# Fitting a helical minibinder to a Streptomyces DUF6299 protein

The binder covers a patch of strands and adjoining loops on a DUF6299 domain-containing protein from Streptomyces. Phenylalanine, leucine, methionine and proline make one part of this surface hydrophobic, while glutamine, serine, lysine and arginine make another part polar.

Target sequence: MRISARRMSLAAFSALAATTLFTAPAGATVFEHGISVRDAYVAHDGAVTLSGTYHCEQASPMGAMQIKASVAQEGGGRLSIGAEQVVCDGQERRWVANAPGAYANVHPGRATVTAELQEVRFSGLMPRSVTTVAQDARGVEVREH

Starting 77-residue minibinder: QVDEEEAIKILEEFIEYMKKQYPGLSKDDVEAIFRRFAKKIKKAKKLTAETIRKYFIQIHFAFDFLQEAIEEAAAAQ

Predicted structure:
Amino acid sequence: MRISARRMSLAAFSALAATTLFTAPAGATVFEHGISVRDAYVAHDGAVTLSGTYHCEQASPMGAMQIKASVAQEGGGRLSIGAEQVVCDGQERRWVANAPGAYANVHPGRATVTAELQEVRFSGLMPRSVTTVAQDARGVEVREH
Amino acid sequence: QVDEEEAIKILEEFIEYMKKQYPGLSKDDVEAIFRRFAKKIKKAKKLTAETIRKYFIQIHFAFDFLQEAIEEAAAAQ
Repeated sequence: MRISARRMSLAAFSALAATTLFTAPAGATVFEHGISVRDAYVAHDGAVTLSGTYHCEQASPMGAMQIKASVAQEGGGRLSIGAEQVVCDGQERRWVANAPGAYANVHPGRATVTAELQEVRFSGLMPRSVTTVAQDARGVEVREH
Repeated sequence: QVDEEEAIKILEEFIEYMKKQYPGLSKDDVEAIFRRFAKKIKKAKKLTAETIRKYFIQIHFAFDFLQEAIEEAAAAQ
């Protein structure tokens, strides 16, 4: 009912796993991207760290991959953070997103973390499209560290 | 390196493109995003294509955040 926080593309992959959509496409490229949410931490000064794992194939020559992560808590706001250093070589890797300072009103306790792996295509310097190619949403316990 | 005047011009074009993708955002919010990133460009001692692309990705996040805030407020009613 609510799992499709957007565009519903990911639910279709899950539902179609047993169909011809997984038959030997060239290198199984439809399922070459993935992302998972693992952890959320808040420091005493309010800095927030979100982390998890991901994998992706090489971006197209005119594209770059990025990760957008967000955290939301009941009775609180929503904070969206970009992760740095996304490498797409097909290997599972760790992502980390950091937000300095006290912008988020994030506190220890339960939260929902959402992570989206996005392809940004450029023409020269100009972004022309942003497409979510994988995502995960997970309840986590925000821990103080 | 990218020339400052050219970078501001491209920023204006990108902001107009993003406005079209997010028609519900207020003019003031869009202007604030433009001013924030124009300031970053004008303060930069050295502009590279990679830095400009990073800024534009951050602008996309800013638009997404504002849209999410609007949708969250609507859902809370």

All structures and outcomes here are model predictions, not experimental findings.

Initially, binder helix 1 lies against target Leu125, Met126 and Pro127, while helix 3 runs from that patch past target Phe122 toward Lys68, Ser80 and Arg78. Every swap is in the binder. Each variant is built from and compared with the parent sequence, meaning the best design so far, and its swaps carry forward only if it ranks better.

## E68N

Binder Glu68, on helix 3, forms a salt bridge with target Arg78 and a hydrogen bond with Ser80. What happens with a shorter, neutral asparagine?

The swap is predicted to be tolerated, and the parent sequence stays. The variant cannot be placed reliably on the target, but its unchanged rank suggests that this charge is dispensable in the starting design.

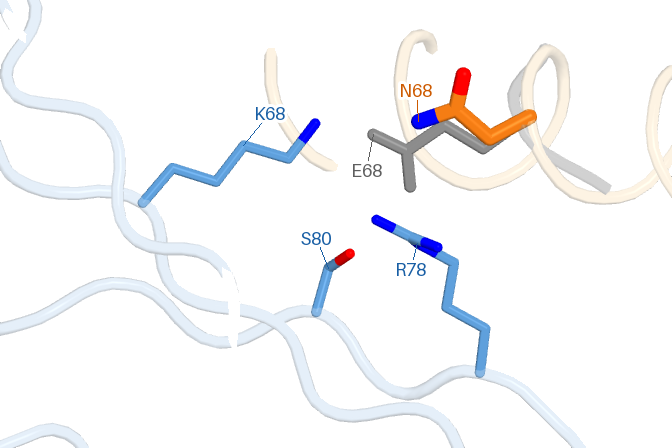
E68N is overlaid on the parent pose, with the old side chain gray, the new one orange, and target Lys68, Arg78 and Ser80 blue. Only one of the repeated predictions is pictured each time, with dashes for its possible hydrogen bonds; the text counts only contacts that most of the models share.

## R53Y/F61E/F65M

Binder Arg53 rests on target Phe122 and hydrogen-bonds to the Gly124 backbone. Binder Phe61 covers target Gln66, Lys68 and Gly82, while binder Phe65 grazes Ser80. How do tyrosine, glutamate and methionine compare?

They rank worse. No dependable pose emerges, so losing either arginine's hydrogen bond or the packing of Phe61 is only a possible cause.

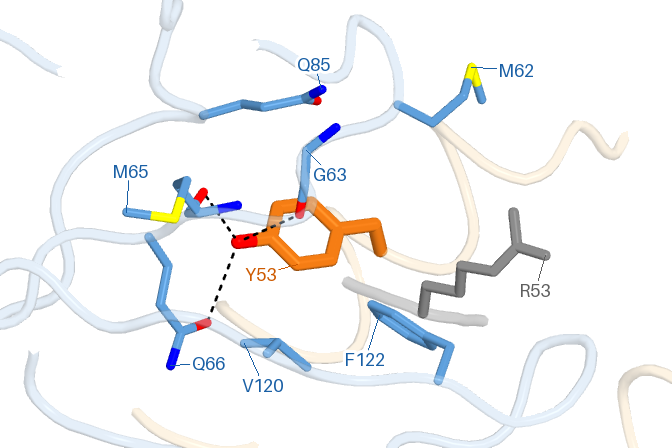
R53Y is shown with target Met62, Gln66, Val120 and Phe122.

## F14W

On helix 1, binder Phe14 sits against target Met126 and Pro127. Does a larger aromatic ring change anything?

Tryptophan ranks about the same and is not kept. Its contacts are uncertain, but extra ring area appears to offer little here.

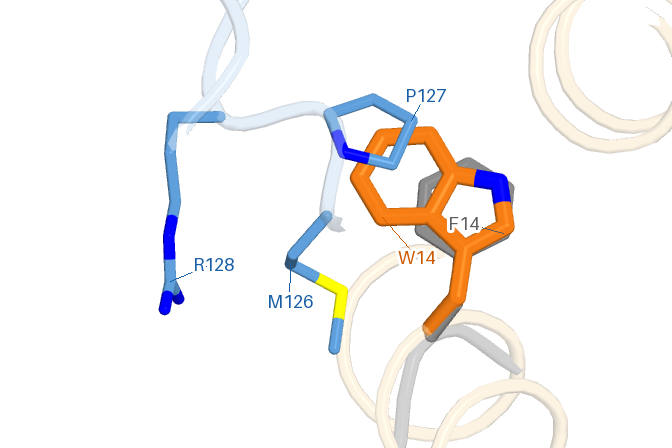
F14W is overlaid on the parent pose beside target Met126, Pro127 and Arg128.

## E13A/R53Y

Binder Glu13 leans on target Met126, and binder Arg53 engages Phe122 and Gly124. What follows from swapping in alanine and tyrosine?

The pair underperforms in silico, with no trustworthy pose. A rigid ring may be unable to copy arginine's flexible reach to the target backbone, although E13A could also contribute.

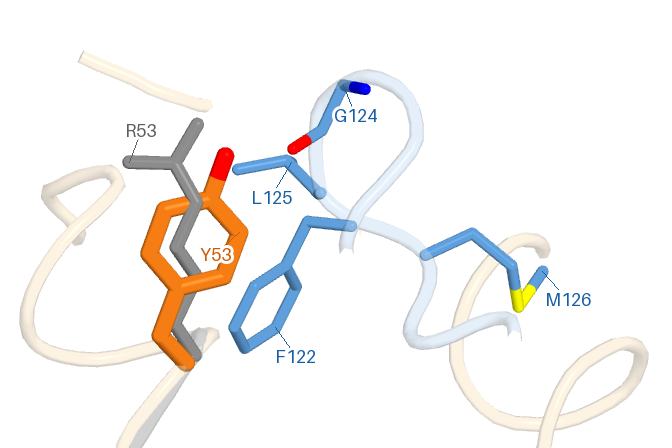
R53Y is overlaid on the parent pose near target Phe122, Gly124, Leu125 and Met126.

## F65I

Binder Phe65 only brushes target Ser80. How does a compact, branched isoleucine fare?

This swap is predicted to be advantageous and enters the parent sequence. The pose shifts, Ile65 settles against Ser80, and binder Phe61 gains contact with target Ile81. The smaller side chain probably lets helix 3 fit this strand more closely.

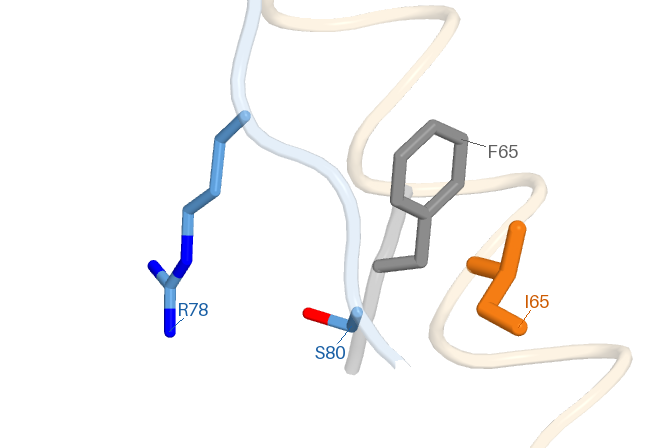
F65I is shown beside target Arg78 and Ser80.

## E13N/F56Y

Binder Glu13 now just skims target Met126, while binder Phe56 presses on Leu125 and Pro127. What do asparagine and tyrosine do in their places?

The variant is expected to be a much weaker binder, and its placement is unresolved. Burying tyrosine's hydroxyl against nonpolar side chains is a plausible cost, though neither swap is tested alone.

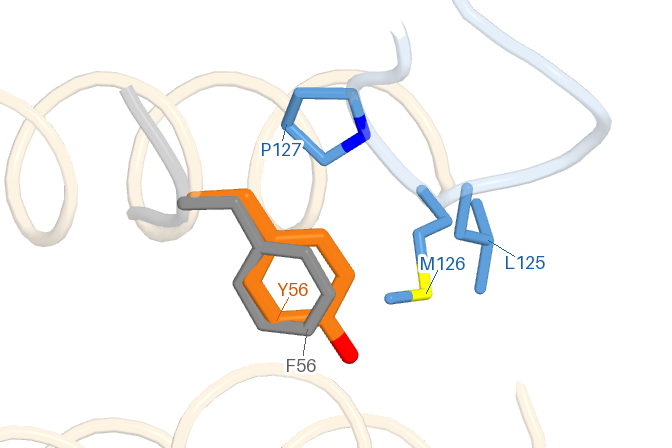
F56Y is overlaid on the parent pose with target Leu125, Met126 and Pro127.

## F61L

Binder Phe61 lies across target Lys68, Ile81 and Gly82. What is the effect of trading its ring for leucine?

The ranking hardly moves, so phenylalanine stays. In a shifted pose, Leu61 contacts target Gln66 and Lys68, while binder Ile65 picks up Ile81. This redistribution may explain why the ring is dispensable.

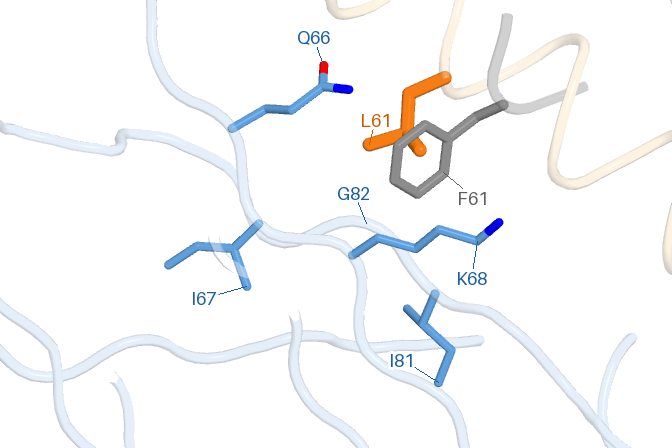
F61L is shown among target Gln66, Lys68, Ile81 and Gly82.

## I57A

Binder Ile57 touches target Gln66 and Phe122. What comes of trimming it to alanine?

Alanine outperforms isoleucine in silico and is carried forward. The binder shifts, with Ala57 nestling against target Val120 and Phe122. A lone methyl group may allow a closer approach, and alanine also generally favors helices.

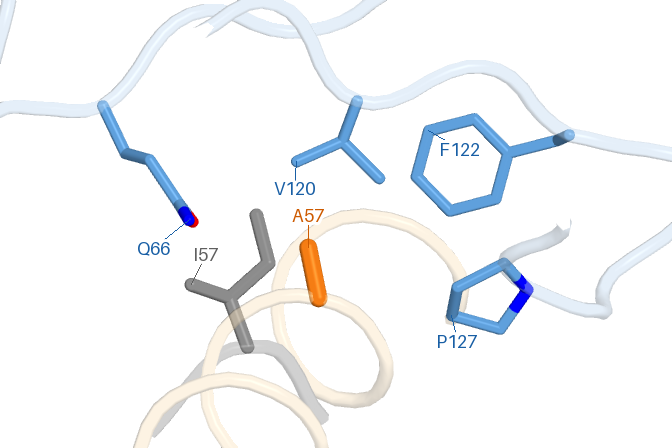
I57A is shown with target Gln66, Val120, Phe122 and Pro127.

## F61Y

Binder Phe61 still meets target Lys68, Ile81 and Gly82. How much does adding a hydroxyl matter?

It is predicted to be severely damaging. Without a reliable pose the cause is uncertain, but a site that accepts phenylalanine or leucine may not readily accommodate a longer side chain with a polar tip.

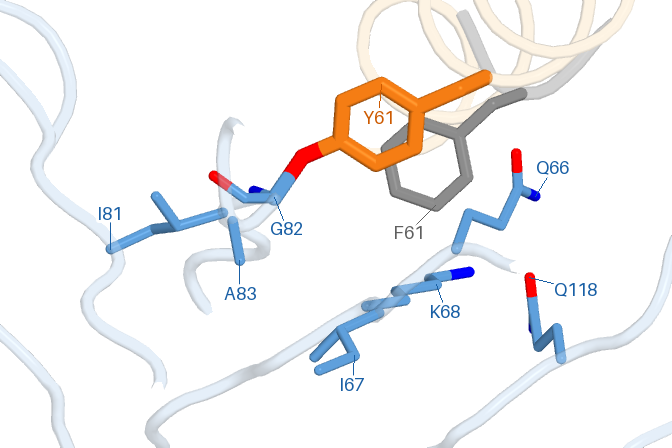
F61Y is shown near target Gln66, Lys68, Ile81 and Gly82.

## R53Y/A69P/A75Q

Binder Arg53 now contacts target Met62, Phe122 and Leu125 while hydrogen-bonding to Gly124. Binder Ala69 and Ala75 have no lasting target partners. How do tyrosine, proline and glutamine fare together?

They rank far worse and yield no clear pose. Proline probably disrupts helix 3, since it cannot donate a backbone hydrogen bond. R53Y again accompanies a loss, but its share cannot be separated.

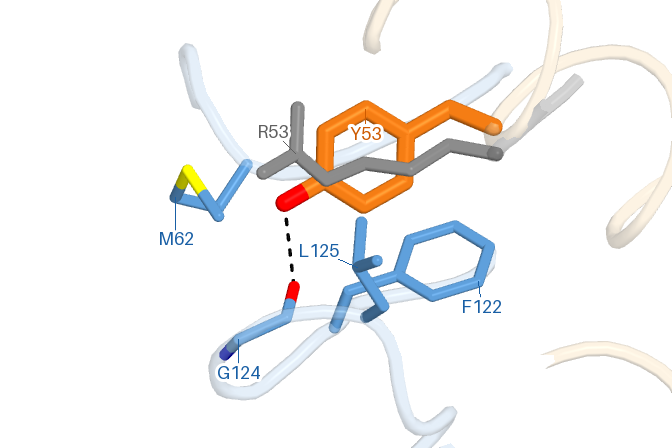
R53Y is shown with target Met62, Phe122, Gly124 and Leu125.

## F61G/I65A

Binder Phe61 covers target Lys68, Ile81 and Gly82, and binder Ile65 sits on Ser80. What if they shrink to glycine and alanine?

A weaker binder is expected. Ala65 reaches Ser80 and Ile81, but Gly61 scarcely meets target Gln66. The shifted pose brings binder Tyr17 to target Pro127 and binder Asp29 to Tyr103, while separating binder Arg53 from Leu125 and binder Phe56 from Pro127. Glycine likely sacrifices both packing and helix stability.

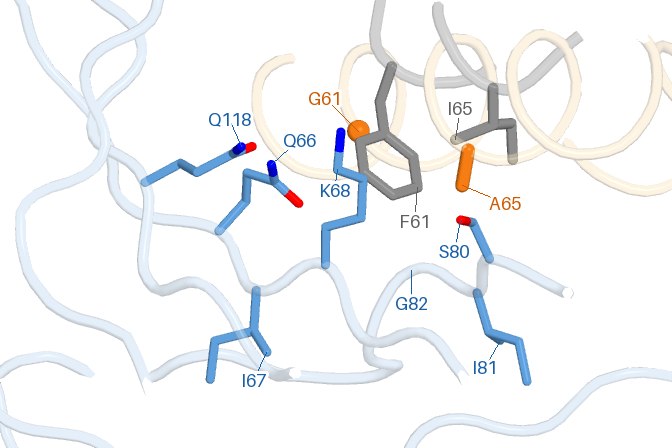
F61G/I65A is shown against target Gln66, Lys68, Ser80, Ile81 and Gly82.

## F56I/F61Y/E72Q

Binder Phe56 rests on target Leu125 and Pro127, and binder Phe61 on Lys68, Ile81 and Gly82. Binder Glu72 lightly brushes target Ala5, Arg6 and Arg78. Where do isoleucine, tyrosine and glutamine leave the design?

It underperforms by a wide margin in silico. In a different pose, Ile56 contacts target Phe122, Leu125 and Pro127, Tyr61 hydrogen-bonds to the Ile81 and Gly82 backbone, and Gln72 to that of Arg78. These contacts do not explain the loss, but F61Y is suspect given its effect alone.

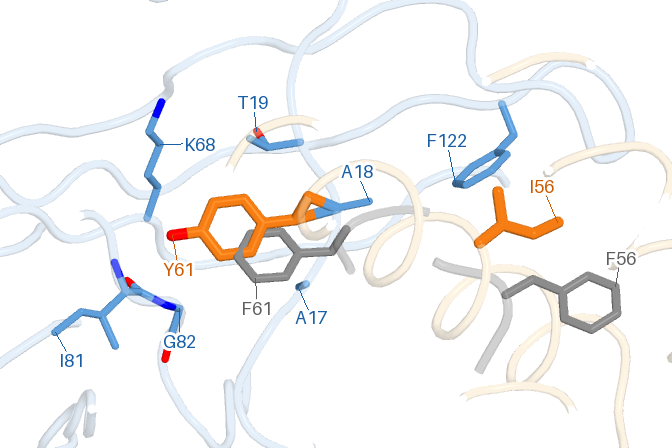
F56I/F61Y is shown with target Lys68, Ile81, Gly82 and Phe122.

## Y17E/F61L

Binder Tyr17 lies against target Met126, and binder Phe61 against Lys68, Ile81 and Gly82. What results from pairing glutamate at 17 with leucine at 61?

The variant ranks better and becomes the parent sequence. Glu17 has no persistent contact, and Leu61 meets target Gln66 and Lys68. As the pose shifts, binder Ile65 gains Ile81 and binder Asp29 hydrogen-bonds to target Tyr103. Since F61L alone is neutral in an earlier parent, the gain may depend on Glu17 or on the combination with Ala57.

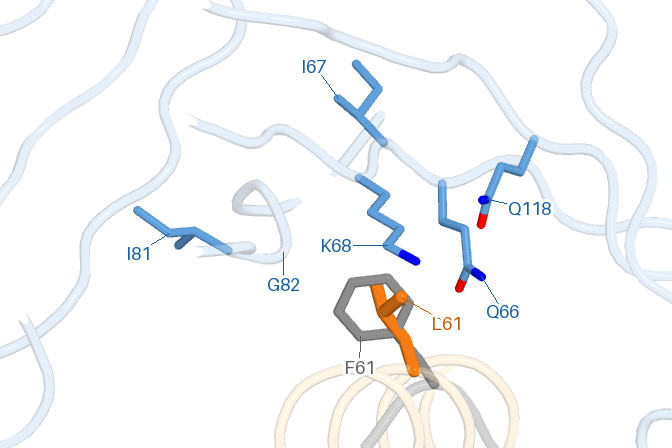
F61L is shown beside target Gln66, Lys68, Ile81 and Gly82.

## L61I

Binder Leu61 fits against target Gln66 and Lys68. How does its isomer compare?

Isoleucine is predicted to be strongly damaging. It touches the same residues, but binder Phe56 moves from target Pro127 to Phe122, binder Ala57 loses Phe122, and the hydrogen bond to target Tyr103 disappears. Branching next to the backbone may force the helix into a poorer position.

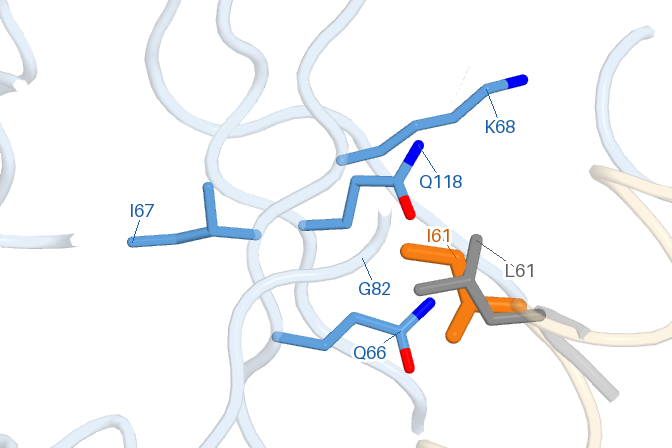
L61I is shown with target Gln66, Ile67, Lys68 and Gly82.

## A57L/E71M

Binder Ala57 sits against target Val120 and Phe122, whereas binder Glu71 has no regular target contact. What do leucine and methionine bring?

Together they rank far worse. Leu57 adds target Gln66 and binder Glu68 pairs with Arg78, but the shifted binder loses Arg53's contact with target Met62 and the hydrogen bond to Tyr103. Bulk at 57 probably displaces the helix, consistent with I57A, although E71M may contribute.

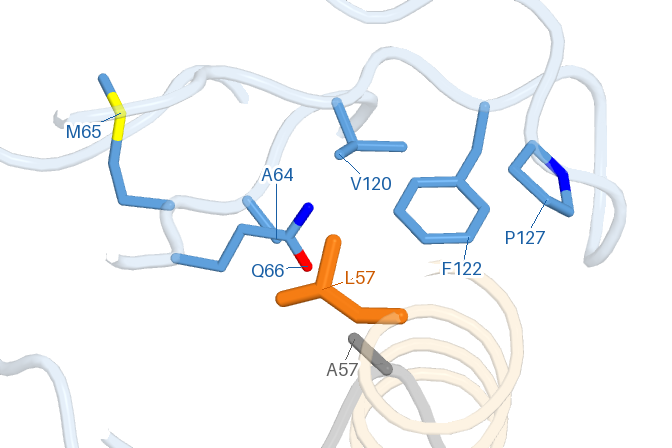
A57L is shown among target Ala64, Gln66, Val120 and Phe122.

## F14Y/E68Y/E72R

Binder Phe14 contacts target Met126 and Pro127. Binder Glu68 now forms a salt bridge with target Lys68 and a hydrogen bond with Ser80, while binder Glu72 rests on Arg78. How do two tyrosines and an arginine perform?

The combination underperforms in silico despite fresh contacts. Tyr14 keeps the same partners, Tyr68 lies on Arg78 and Ser80, and Arg72 hydrogen-bonds to the target backbone at Arg78, Tyr103 and Asn105. Binder Ala57, however, loses target Phe122. Because E68N is tolerated earlier, the lost salt bridge seems an incomplete explanation. Added bulk, positive charge near Arg78 or the hydroxyl at 14 may matter.

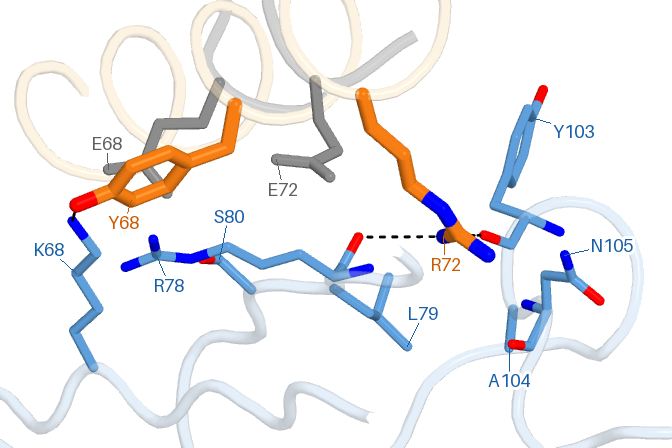
E68Y/E72R is shown with target Lys68, Arg78, Ser80, Tyr103 and Asn105.

## A49Y/H60A

Binder Ala49 just reaches target Leu125, and binder His60 skims Pro127 and Val130. What if the first grows to tyrosine and the second shrinks to alanine?

The swaps are predicted to be tolerated, leaving the parent sequence unchanged. Tyr49 settles on Leu125, Ala60 grazes Pro127, and the shifted pose drops the hydrogen bond to target Tyr103. These edge positions may be permissive, or their effects may cancel.

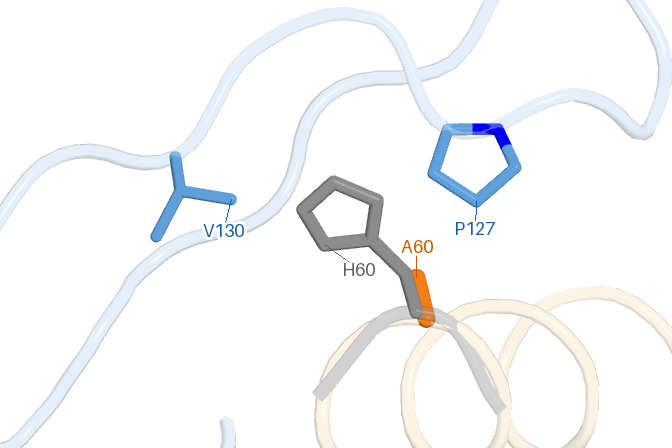
H60A is shown beside target Pro127 and Val130.

## I10L/E71D/E72D

Binder Ile10 touches target Leu125, binder Glu71 lacks a stable partner, and binder Glu72 leans on Arg78. What do leucine and two shorter acids change?

This variant is expected to be a stronger binder, and all three swaps are kept. Leu10 retains Leu125 and Asp71 stays unengaged. Asp72 and binder Glu68 both gain salt bridges to Arg78, while the hydrogen bond to target Tyr103 is lost. Better charge pairing is a likely reason, though no swap is isolated.

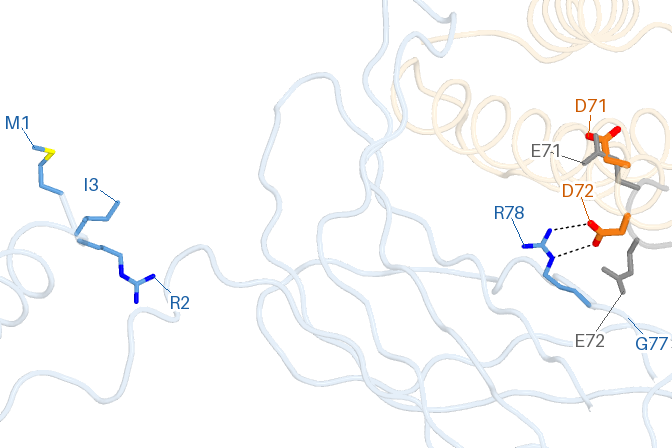
E71D/E72D is shown with target Arg2, Gly77 and Arg78.

## The resulting design

The best design overall carries I10L/Y17E/I57A/F61L/F65I/E71D/E72D. It ranks far better than the start, and its interface is predicted with confidence.

Final sequence: QVDEEEAIKLLEEFIEEMKKQYPGLSKDDVEAIFRRFAKKIKKAKKLTAETIRKYFAQIHLAFDILQEAIDDAAAAQ

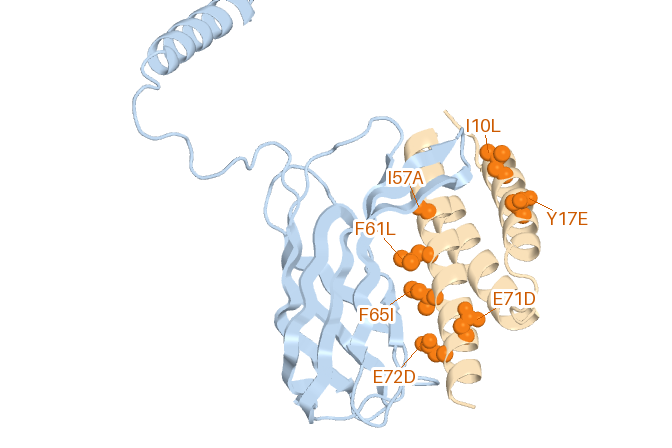
The whole complex shows the target in pale blue, the binder in pale orange, and side chains that differ from the start as orange spheres.

## What this target wants from a binder

The predictions favor nonpolar cover for the target's hydrophobic patch: binder Leu10, Ile52 and Phe56 on target Leu125, and binder Phe14 on Met126 and Pro127. Binder Glu17 also touches Met126 in the final model. Arginine appears well suited to position 53, where it lies along target Met62, Phe122 and Leu125 and hydrogen-bonds to the Gly124 backbone.

Across the strands, they favor carefully sized side chains: alanine at 57 against target Val120 and Phe122, leucine or phenylalanine at 61 over Lys68, and isoleucine at 65 on Ser80 and Ile81. Farther along, acids at binder positions 68 and 72 complement target Lys68 and Arg78.

The clearest things to avoid are tyrosine and isoleucine at 61. Combined swaps also argue, less firmly, against glycine or glutamate there, leucine at 57, tyrosine at 53 or 56, proline within helix 3, and positive charge facing target Arg78. In these predictions, a side chain's fit is a better guide than the extra contacts it makes.